# Substitutions in a minibinder against ribonuclease HII

Target, bacterial ribonuclease HII: MFEYPQGYKLIAGVDEVGRGPLVGAVVTAAVILDPHNPIEGLADSKKLSEKKRLALAEEIKEKARAWALGRAEADEIDEINILQASLLAMTRAVKSLKIQPHFVLIDGNKIPKDLAIPAQAVVKGDSLVAEISAASILAKVARDQEMEELDKQYPEYAFAQHKGYPTKLHLEKLAELGALPQHRRSFAPVKKALEQF

Starting binder, 82 residues: QSAAQRALNEALNFLWDTMVEFEETNGPNEEANDLYDDVFDAVEEAEDADDADEFQRYWDEMIEALEEFLDFVEREMRKAAQ

In silico complex, binder last:
Amino acid sequence: MFEYPQGYKLIAGVDEVGRGPLVGAVVTAAVILDPHNPIEGLADSKKLSEKKRLALAEEIKEKARAWALGRAEADEIDEINILQASLLAMTRAVKSLKIQPHFVLIDGNKIPKDLAIPAQAVVKGDSLVAEISAASILAKVARDQEMEELDKQYPEYAFAQHKGYPTKLHLEKLAELGALPQHRRSFAPVKKALEQF
Amino acid sequence: QSAAQRALNEALNFLWDTMVEFEETNGPNEEANDLYDDVFDAVEEAEDADDADEFQRYWDEMIEALEEFLDFVEREMRKAAQ
Repeated sequence: MFEYPQGYKLIAGVDEVGRGPLVGAVVTAAVILDPHNPIEGLADSKKLSEKKRLALAEEIKEKARAWALGRAEADEIDEINILQASLLAMTRAVKSLKIQPHFVLIDGNKIPKDLAIPAQAVVKGDSLVAEISAASILAKVARDQEMEELDKQYPEYAFAQHKGYPTKLHLEKLAELGALPQHRRSFAPVKKALEQF
Repeated sequence: QSAAQRALNEALNFLWDTMVEFEETNGPNEEANDLYDDVFDAVEEAEDADDADEFQRYWDEMIEALEEFLDFVEREMRKAAQ
């Protein structure tokens, strides 16, 4: 039972996905839920089937008071590192909300410094806080969709299959074909795969 | 490069090698990706640590996440061998 901060009417939840993959953006979401339009089944996103996750993502977009995505691209990740890029993407998601929250609950251990809104980090917040769980679902769906779109552009890399994670297939394709603009060149497996170029 | 950074890099190399071996045997797996992410995130937090106490806390988190990841990998690889 998570205890919400008292005295705040509009509370946003924030989460991120995609820190560990070798390719693509780190994607974040910010969600303000509507107590007059409750959403059932906001569970940890990793326990949901893909079908249920997609259905919940559409319900969240329909029923939430506000939601927004944020992202930091591979070249930004290479410039400022993945941890700072994730925090930047969280700030971008919050700033993109159509309604400014009064308080922000952020999954994890760290809070973006440039947020300008009271905030609290919640360890394992995607299991504890409905707004963070909703953000987790939206970010996951968005990033998986990005990997499918990248797969259509570059089917030879098989992004729909490995979702950008460091698998044998992905590393073999990197070594065979080289890096795309979306690859995170600062990540050691990417550097290593490209050494023969 | 400090001894601490070298240890973190060794943990990442081990993590990446294990993912490669796992996927080769078991194919893509979302739970493996999630557990990989837990280890990866802890390494990144340890790299960003401001002091020794913070570093030790994230190092301990990394070890716990790595143990959970390896337990999962061992179970799944054992199933695949049956």

The site combines a largely nonpolar stretch of the target (Tyr165, Pro166, Thr167), the Arg19–Gly20 loop, and Ile82 and Leu83 near Lys110. The binder's helix 1 meets the region around target Pro166, helix 2 runs across the site, and helix 3 reaches target Asn109 and Lys110.

Nothing here is measured: all structures and effects on binding are model predictions. Each variant is built on and compared with the incumbent, the best design so far, which is initially the starting binder.

## Tyrosine in place of Asn33, tryptophan in place of Phe40

This variant is a drop, predicted to bind far worse. On helix 2, Tyr33 keeps target Tyr165 and adds His162. Trp40 gains a hydrogen bond to the target's Arg19 backbone but loses Ile82, and binder Tyr36 loses its bond to target Gly20. The larger rings may crowd the site, though neither is tested alone.

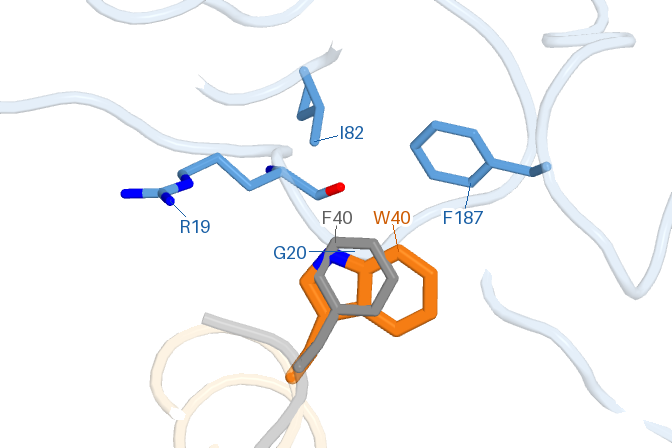
Tryptophan in place of Phe40, with the old side chain gray, the new one orange, and target Arg19, Gly20, Ile82 and Phe187 blue. The close-ups each come from a single predicted structure, whose polar contacts are dashed; the text follows the consensus of the predictions, so the two can differ.

## Aspartate in place of Glu44

Grafting this substitution onto the incumbent leaves its predicted grip about the same. The shorter acid on helix 2 trades target Ile82 for Leu83 and a salt bridge with Arg19, apparently an even exchange. Glu44 stays.

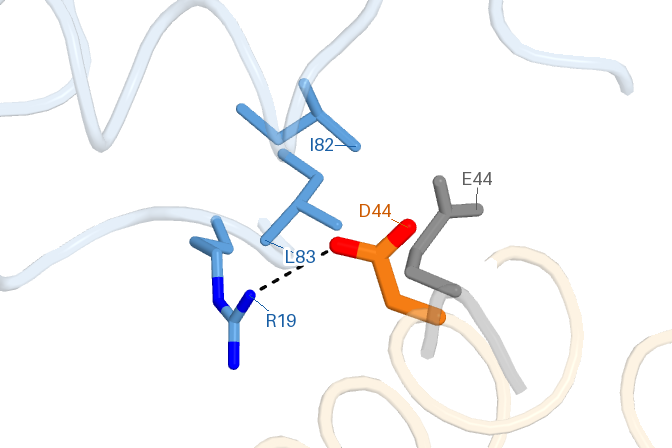
Aspartate in place of Glu44, beside target Arg19, Ile82 and Leu83.

## Leucine in place of Asp41, arginine in place of Glu54

Engineered into the incumbent, this pair loosens predicted binding and is set aside. Leu41 removes an acid near target Glu16 but gives up a salt bridge with target Arg19, as does binder Glu45. On helix 3, Arg54 turns a salt bridge with target Lys110 into a meeting of positive charges. Poorer charge matching is a plausible cause.

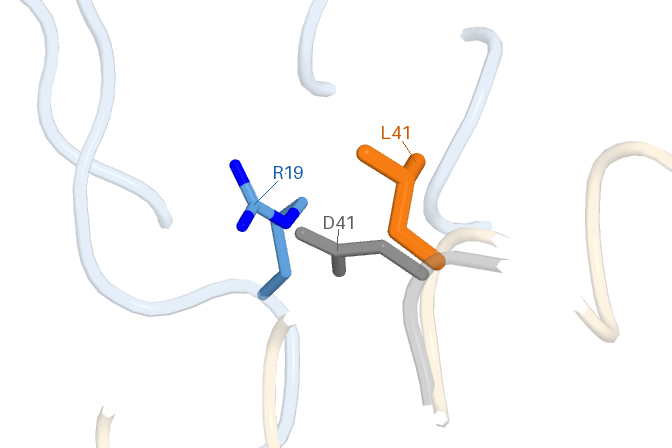
Leucine in place of Asp41, beside target Arg19.

## Asparagine in place of Asp34

The Asn34 variant brings no predicted gain or loss, so Asp34 stays. The neutral amide on helix 2 loses the acid's contact with target Lys46, which seems to contribute little.

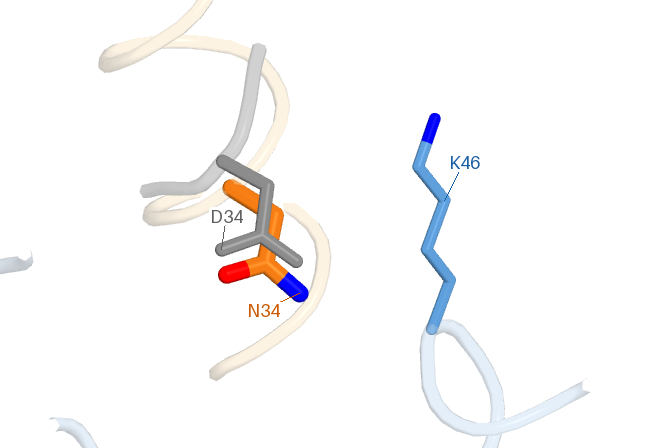
Asparagine in place of Asp34, near target Lys46.

## Glycine in place of Met19, glutamine in place of Glu24

Grafting these onto the incumbent loosens its modelled grip, and both are discarded. Met19 only grazes target Tyr165 and Pro166, and glycine makes no lasting contact. Gln24 still meets target Lys168 but cannot form the salt bridge. That loss could matter, as could flexible glycine within helix 1.

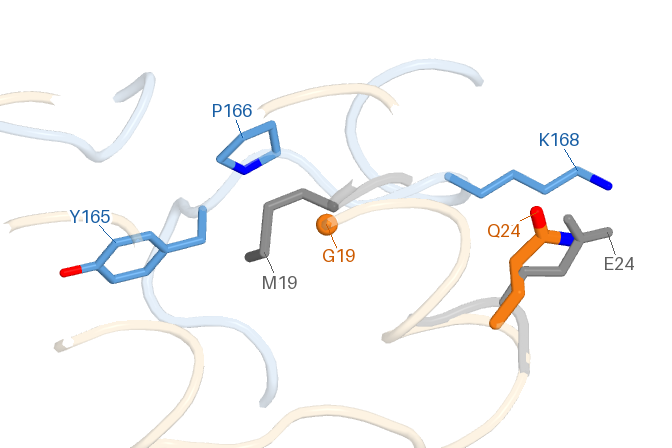
Glycine in place of Met19 and glutamine in place of Glu24, with target Tyr165, Pro166 and Lys168.

## Glutamate in place of Asp48

Engineered into the incumbent, Glu48 preserves predicted binding. The longer acid on helix 2 keeps target Leu83 but loses the salt bridge with Lys110, suggesting that this bridge is dispensable. The incumbent stands.

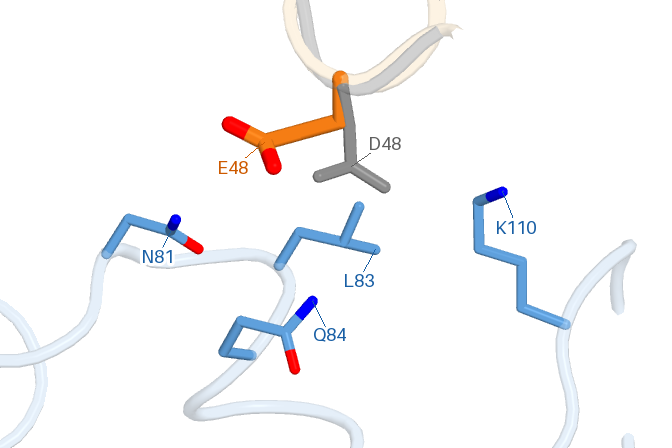
Glutamate in place of Asp48, with target Asn81, Leu83, Gln84 and Lys110.

## Histidine in place of Asp48

The His48 variant is predicted to bind about as well, and is not kept. It too rests against target Leu83 without bridging to Lys110, so a negative charge seems optional here.

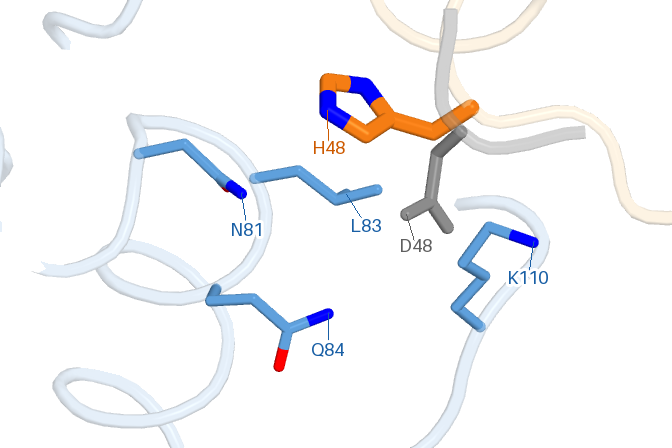
Histidine in place of Asp48, with target Asn81, Leu83, Gln84 and Lys110.

## Leucine in place of Glu23

Grafting Leu23 onto helix 1 leaves the computed grip essentially unchanged. Like glutamate, it lies against target Thr167. Contact with target Pro166 passes from binder Trp16 to Val20, and binder Glu24 loses its salt bridge. A nonpolar side chain brings no evident advantage, so Glu23 stays.

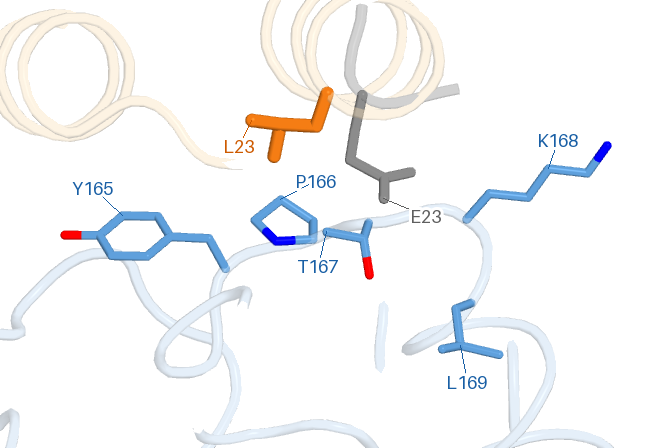
Leucine in place of Glu23, along target Tyr165 to Leu169.

## Histidine in place of Glu44

Engineered into the incumbent, His44 preserves predicted binding and is not adopted. The ring meets target Ile82 just as glutamate does, suggesting that this position does not rely on charge.

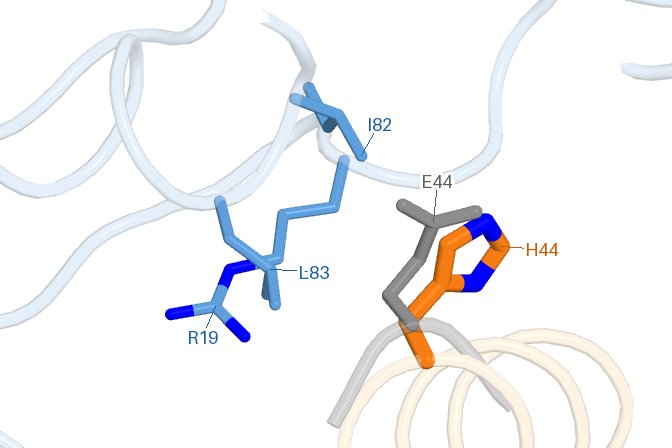
Histidine in place of Glu44, beside target Arg19, Ile82 and Leu83.

## Glycine in place of Glu24, valine in place of Glu44

This variant is a keeper, predicted to bind better, and becomes the incumbent. Val44 touches both target Ile82 and Leu83, a natural match for a compact hydrocarbon side chain. Gly24 gives up the salt bridge and only brushes target Lys168, while binder Glu23 gains hydrogen bonds to the target backbone at Lys168 and Leu169. Binder Asp41 loses contact with target Arg19. Either substitution, or both, could account for the gain.

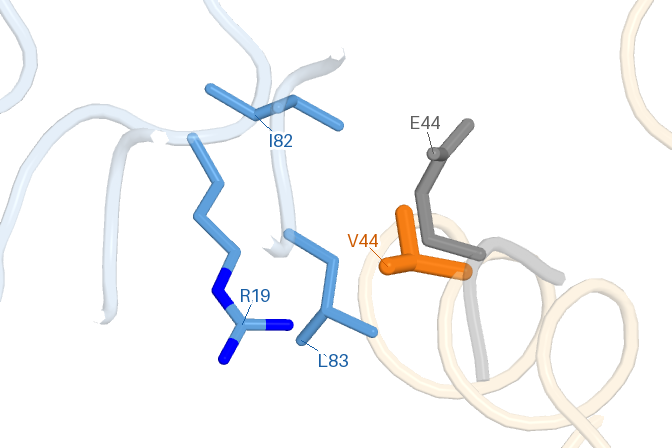
Valine in place of Glu44, beside target Arg19, Ile82 and Leu83.

## Serine in place of Glu23

Grafting Ser23 onto the incumbent improves its predicted grip, and it is carried forward. Serine keeps target Thr167 and the backbone bond to Lys168, losing the one to Leu169. Binder Met19 now rests on target Pro166, and binder Pro28 reaches target His162. A short hydrogen-bonding side chain may let helix 1 settle closer.

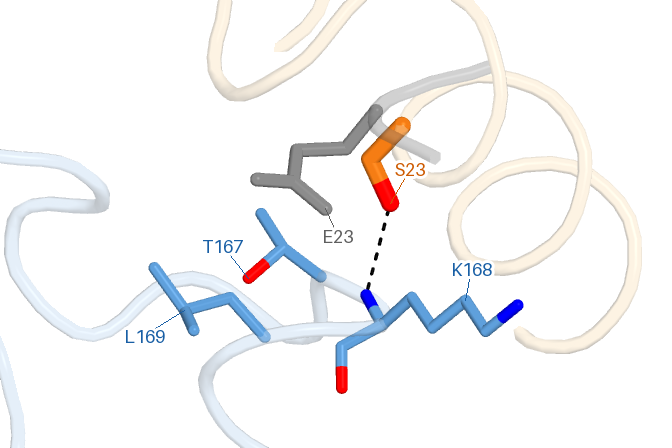
Serine in place of Glu23, beside target Thr167, Lys168 and Leu169.

## Leucine in place of Glu54

Engineered into the incumbent, Leu54 preserves predicted binding. It loses the salt bridge with target Lys110 and finds no replacement, so that bridge appears expendable, although removing a charge is a milder test than reversing it. Glu54 stays.

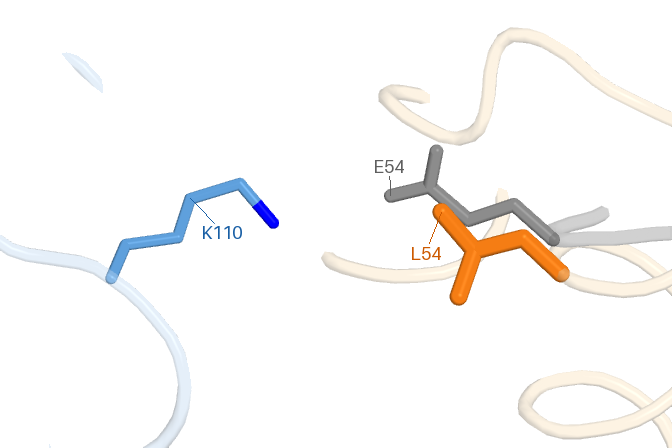
Leucine in place of Glu54, near target Lys110.

## Proline in place of Ser23, alanine in place of Tyr58

This variant is a drop, with weaker predicted binding. Pro23 loses target Thr167 and the bond to Lys168, while Ala58 on helix 3 loses target Asn109. Binder Val44 also parts from target Ile82. Proline lacks a hydroxyl and can distort a helix, but removing the tyrosine ring may also contribute.

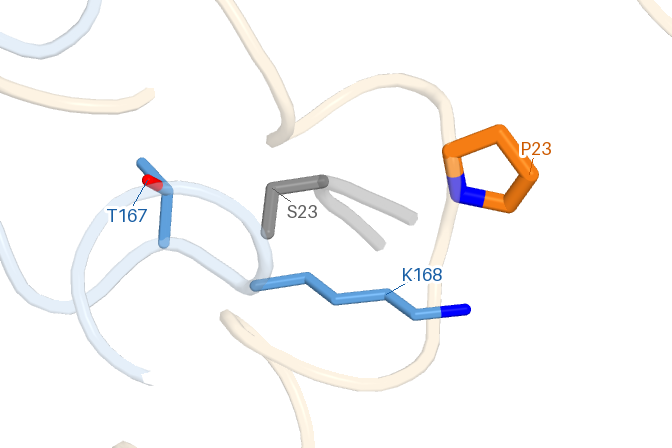
Proline in place of Ser23, near target Thr167 and Lys168.

## Alanine in place of Asp37

Grafting Ala37 onto helix 2 leaves the modelled grip about the same. Aspartate's hydrogen bond to target Tyr165 disappears, and only a faint touch remains. The bond may barely repay the cost of taking a charge out of water. Asp37 stays.

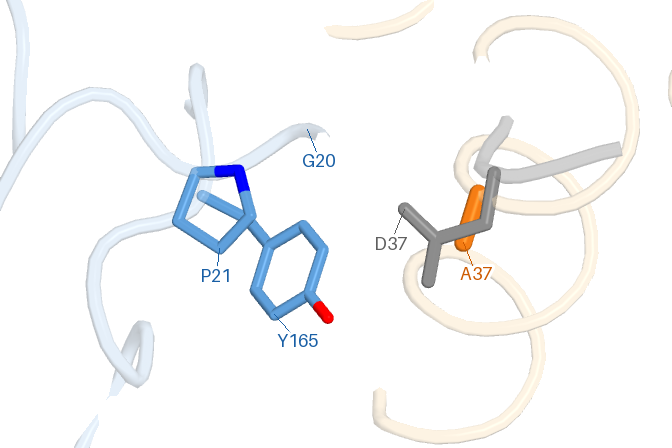
Alanine in place of Asp37, with target Gly20, Pro21 and Tyr165.

## Phenylalanine in place of Tyr36

Engineered into the incumbent, Phe36 preserves predicted binding and is not adopted. The ring on helix 2 still covers target Gly20, Tyr165 and Pro166, without the hydrogen bond to the Gly20 backbone. The hydroxyl therefore seems unnecessary.

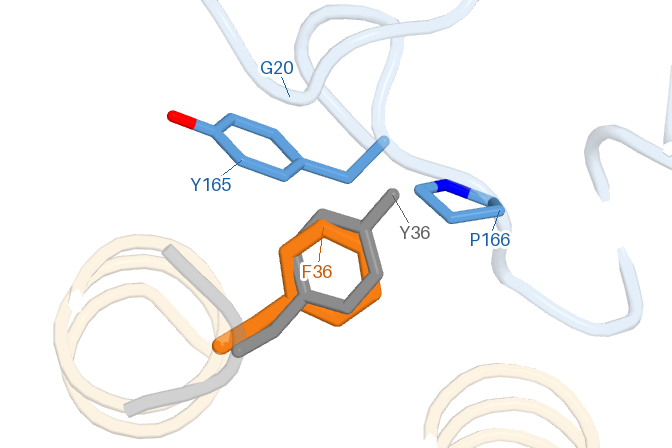
Phenylalanine in place of Tyr36, against target Gly20, Tyr165 and Pro166.

## Leucine in place of Met19

The Leu19 variant shows no computed gain or loss, so Met19 stays. Both side chains rest on target Pro166, whose nonpolar ring appears to accept either.

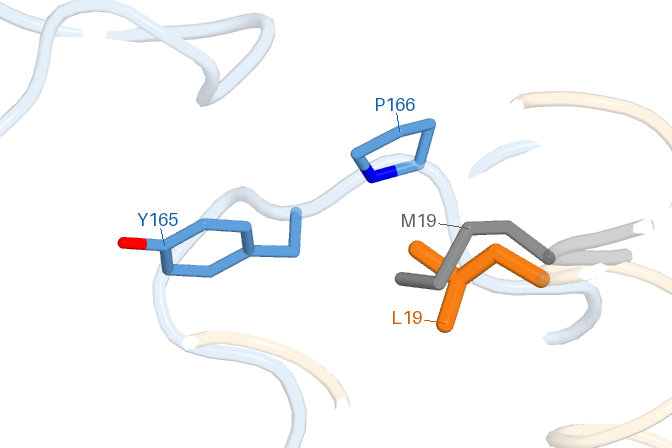
Leucine in place of Met19, beside target Tyr165 and Pro166.

## Phenylalanine in place of Val20, tryptophan in place of Tyr36

Grafting this pair onto the incumbent loosens its predicted grip, and neither is kept. Phe20 on helix 1 retains target Lys168 and adds Leu171. Trp36 keeps tyrosine's neighbours but loses the bond to target Gly20. Phe36 loses that bond harmlessly, so the contacts do not explain the decline; excess bulk at either position is a possibility.

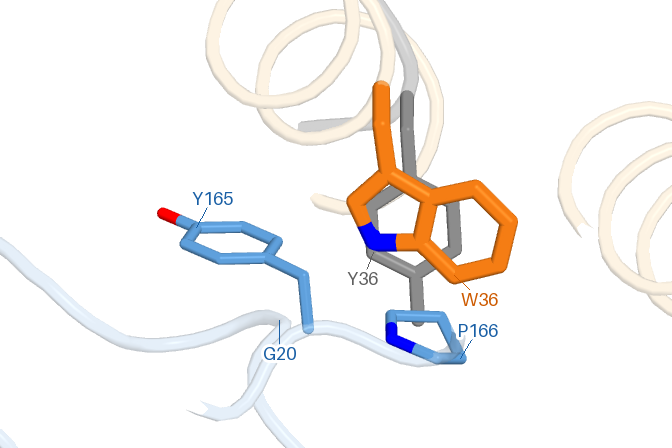
Tryptophan in place of Tyr36, against target Gly20, Tyr165 and Pro166.

## Arginine in place of Asn33, tyrosine in place of Asp41

Engineered into the incumbent, these substitutions sharply loosen predicted binding and are discarded. Arg33 keeps target Tyr165 but brings a positive charge against Lys163. Tyr41 touches target Arg19 and removes the acid near Glu16, while binder Pro28 shifts from target Gln161 to Thr167. Both large declines involve a bigger residue at binder position 33, hinting at limited room, though each has a second substitution.

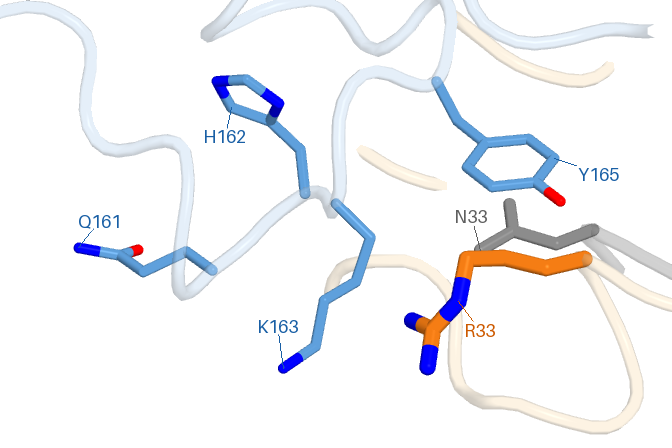
Arginine in place of Asn33, with target Gln161, His162, Lys163 and Tyr165.

## What the predictions favor

The best design carries serine in place of Glu23, glycine in place of Glu24 and valine in place of Glu44. It is predicted to bind far better than the start, with a confidently modelled interface.

Final binder: QSAAQRALNEALNFLWDTMVEFSGTNGPNEEANDLYDDVFDAVVEAEDADDADEFQRYWDEMIEALEEFLDFVEREMRKAAQ

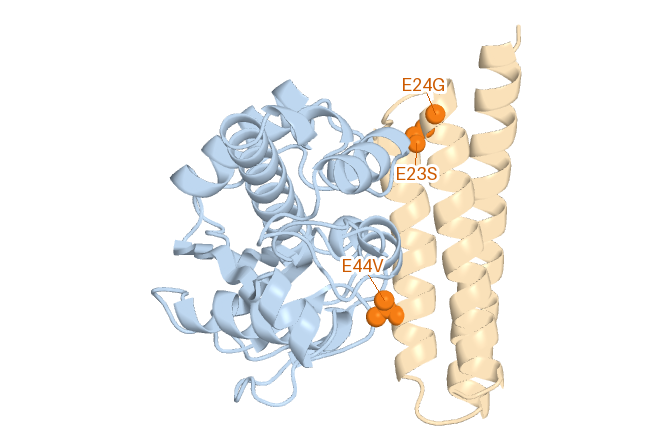
The final complex, with the target pale blue, the binder pale orange and the side chains that differ from the start as orange spheres.

The predictions favor moderately sized nonpolar side chains along the site. Binder position 36 takes tyrosine or phenylalanine against target Gly20, Tyr165 and Pro166, and Phe40 covers target Arg19, Gly20 and Phe187. Methionine or leucine at binder 19 joins Trp16, which is never varied, on target Pro166.

At the target's Thr167–Lys168 stretch, a small hydrogen-bonding residue is favored at binder 23, where serine gives the only gain traced to a single substitution. Gly24 and Val44, the latter against target Ile82 and Leu83, are supported as a pair.

The acids at binder 34, 37, 48 and 54 can each be replaced with little predicted effect. Glu30 (bridging target Arg53 and Lys140) and Glu45 (bridging target Arg19 and Lys110) are untested.

The predictions argue against greater bulk at binder 20, 33, 36 and 40, positive charges facing target lysines, and leucine or tyrosine at 41. Glycine at 19, proline at 23 and alanine at 58 are also suspect. Each of these cautions comes from paired substitutions, so the share of any one is uncertain.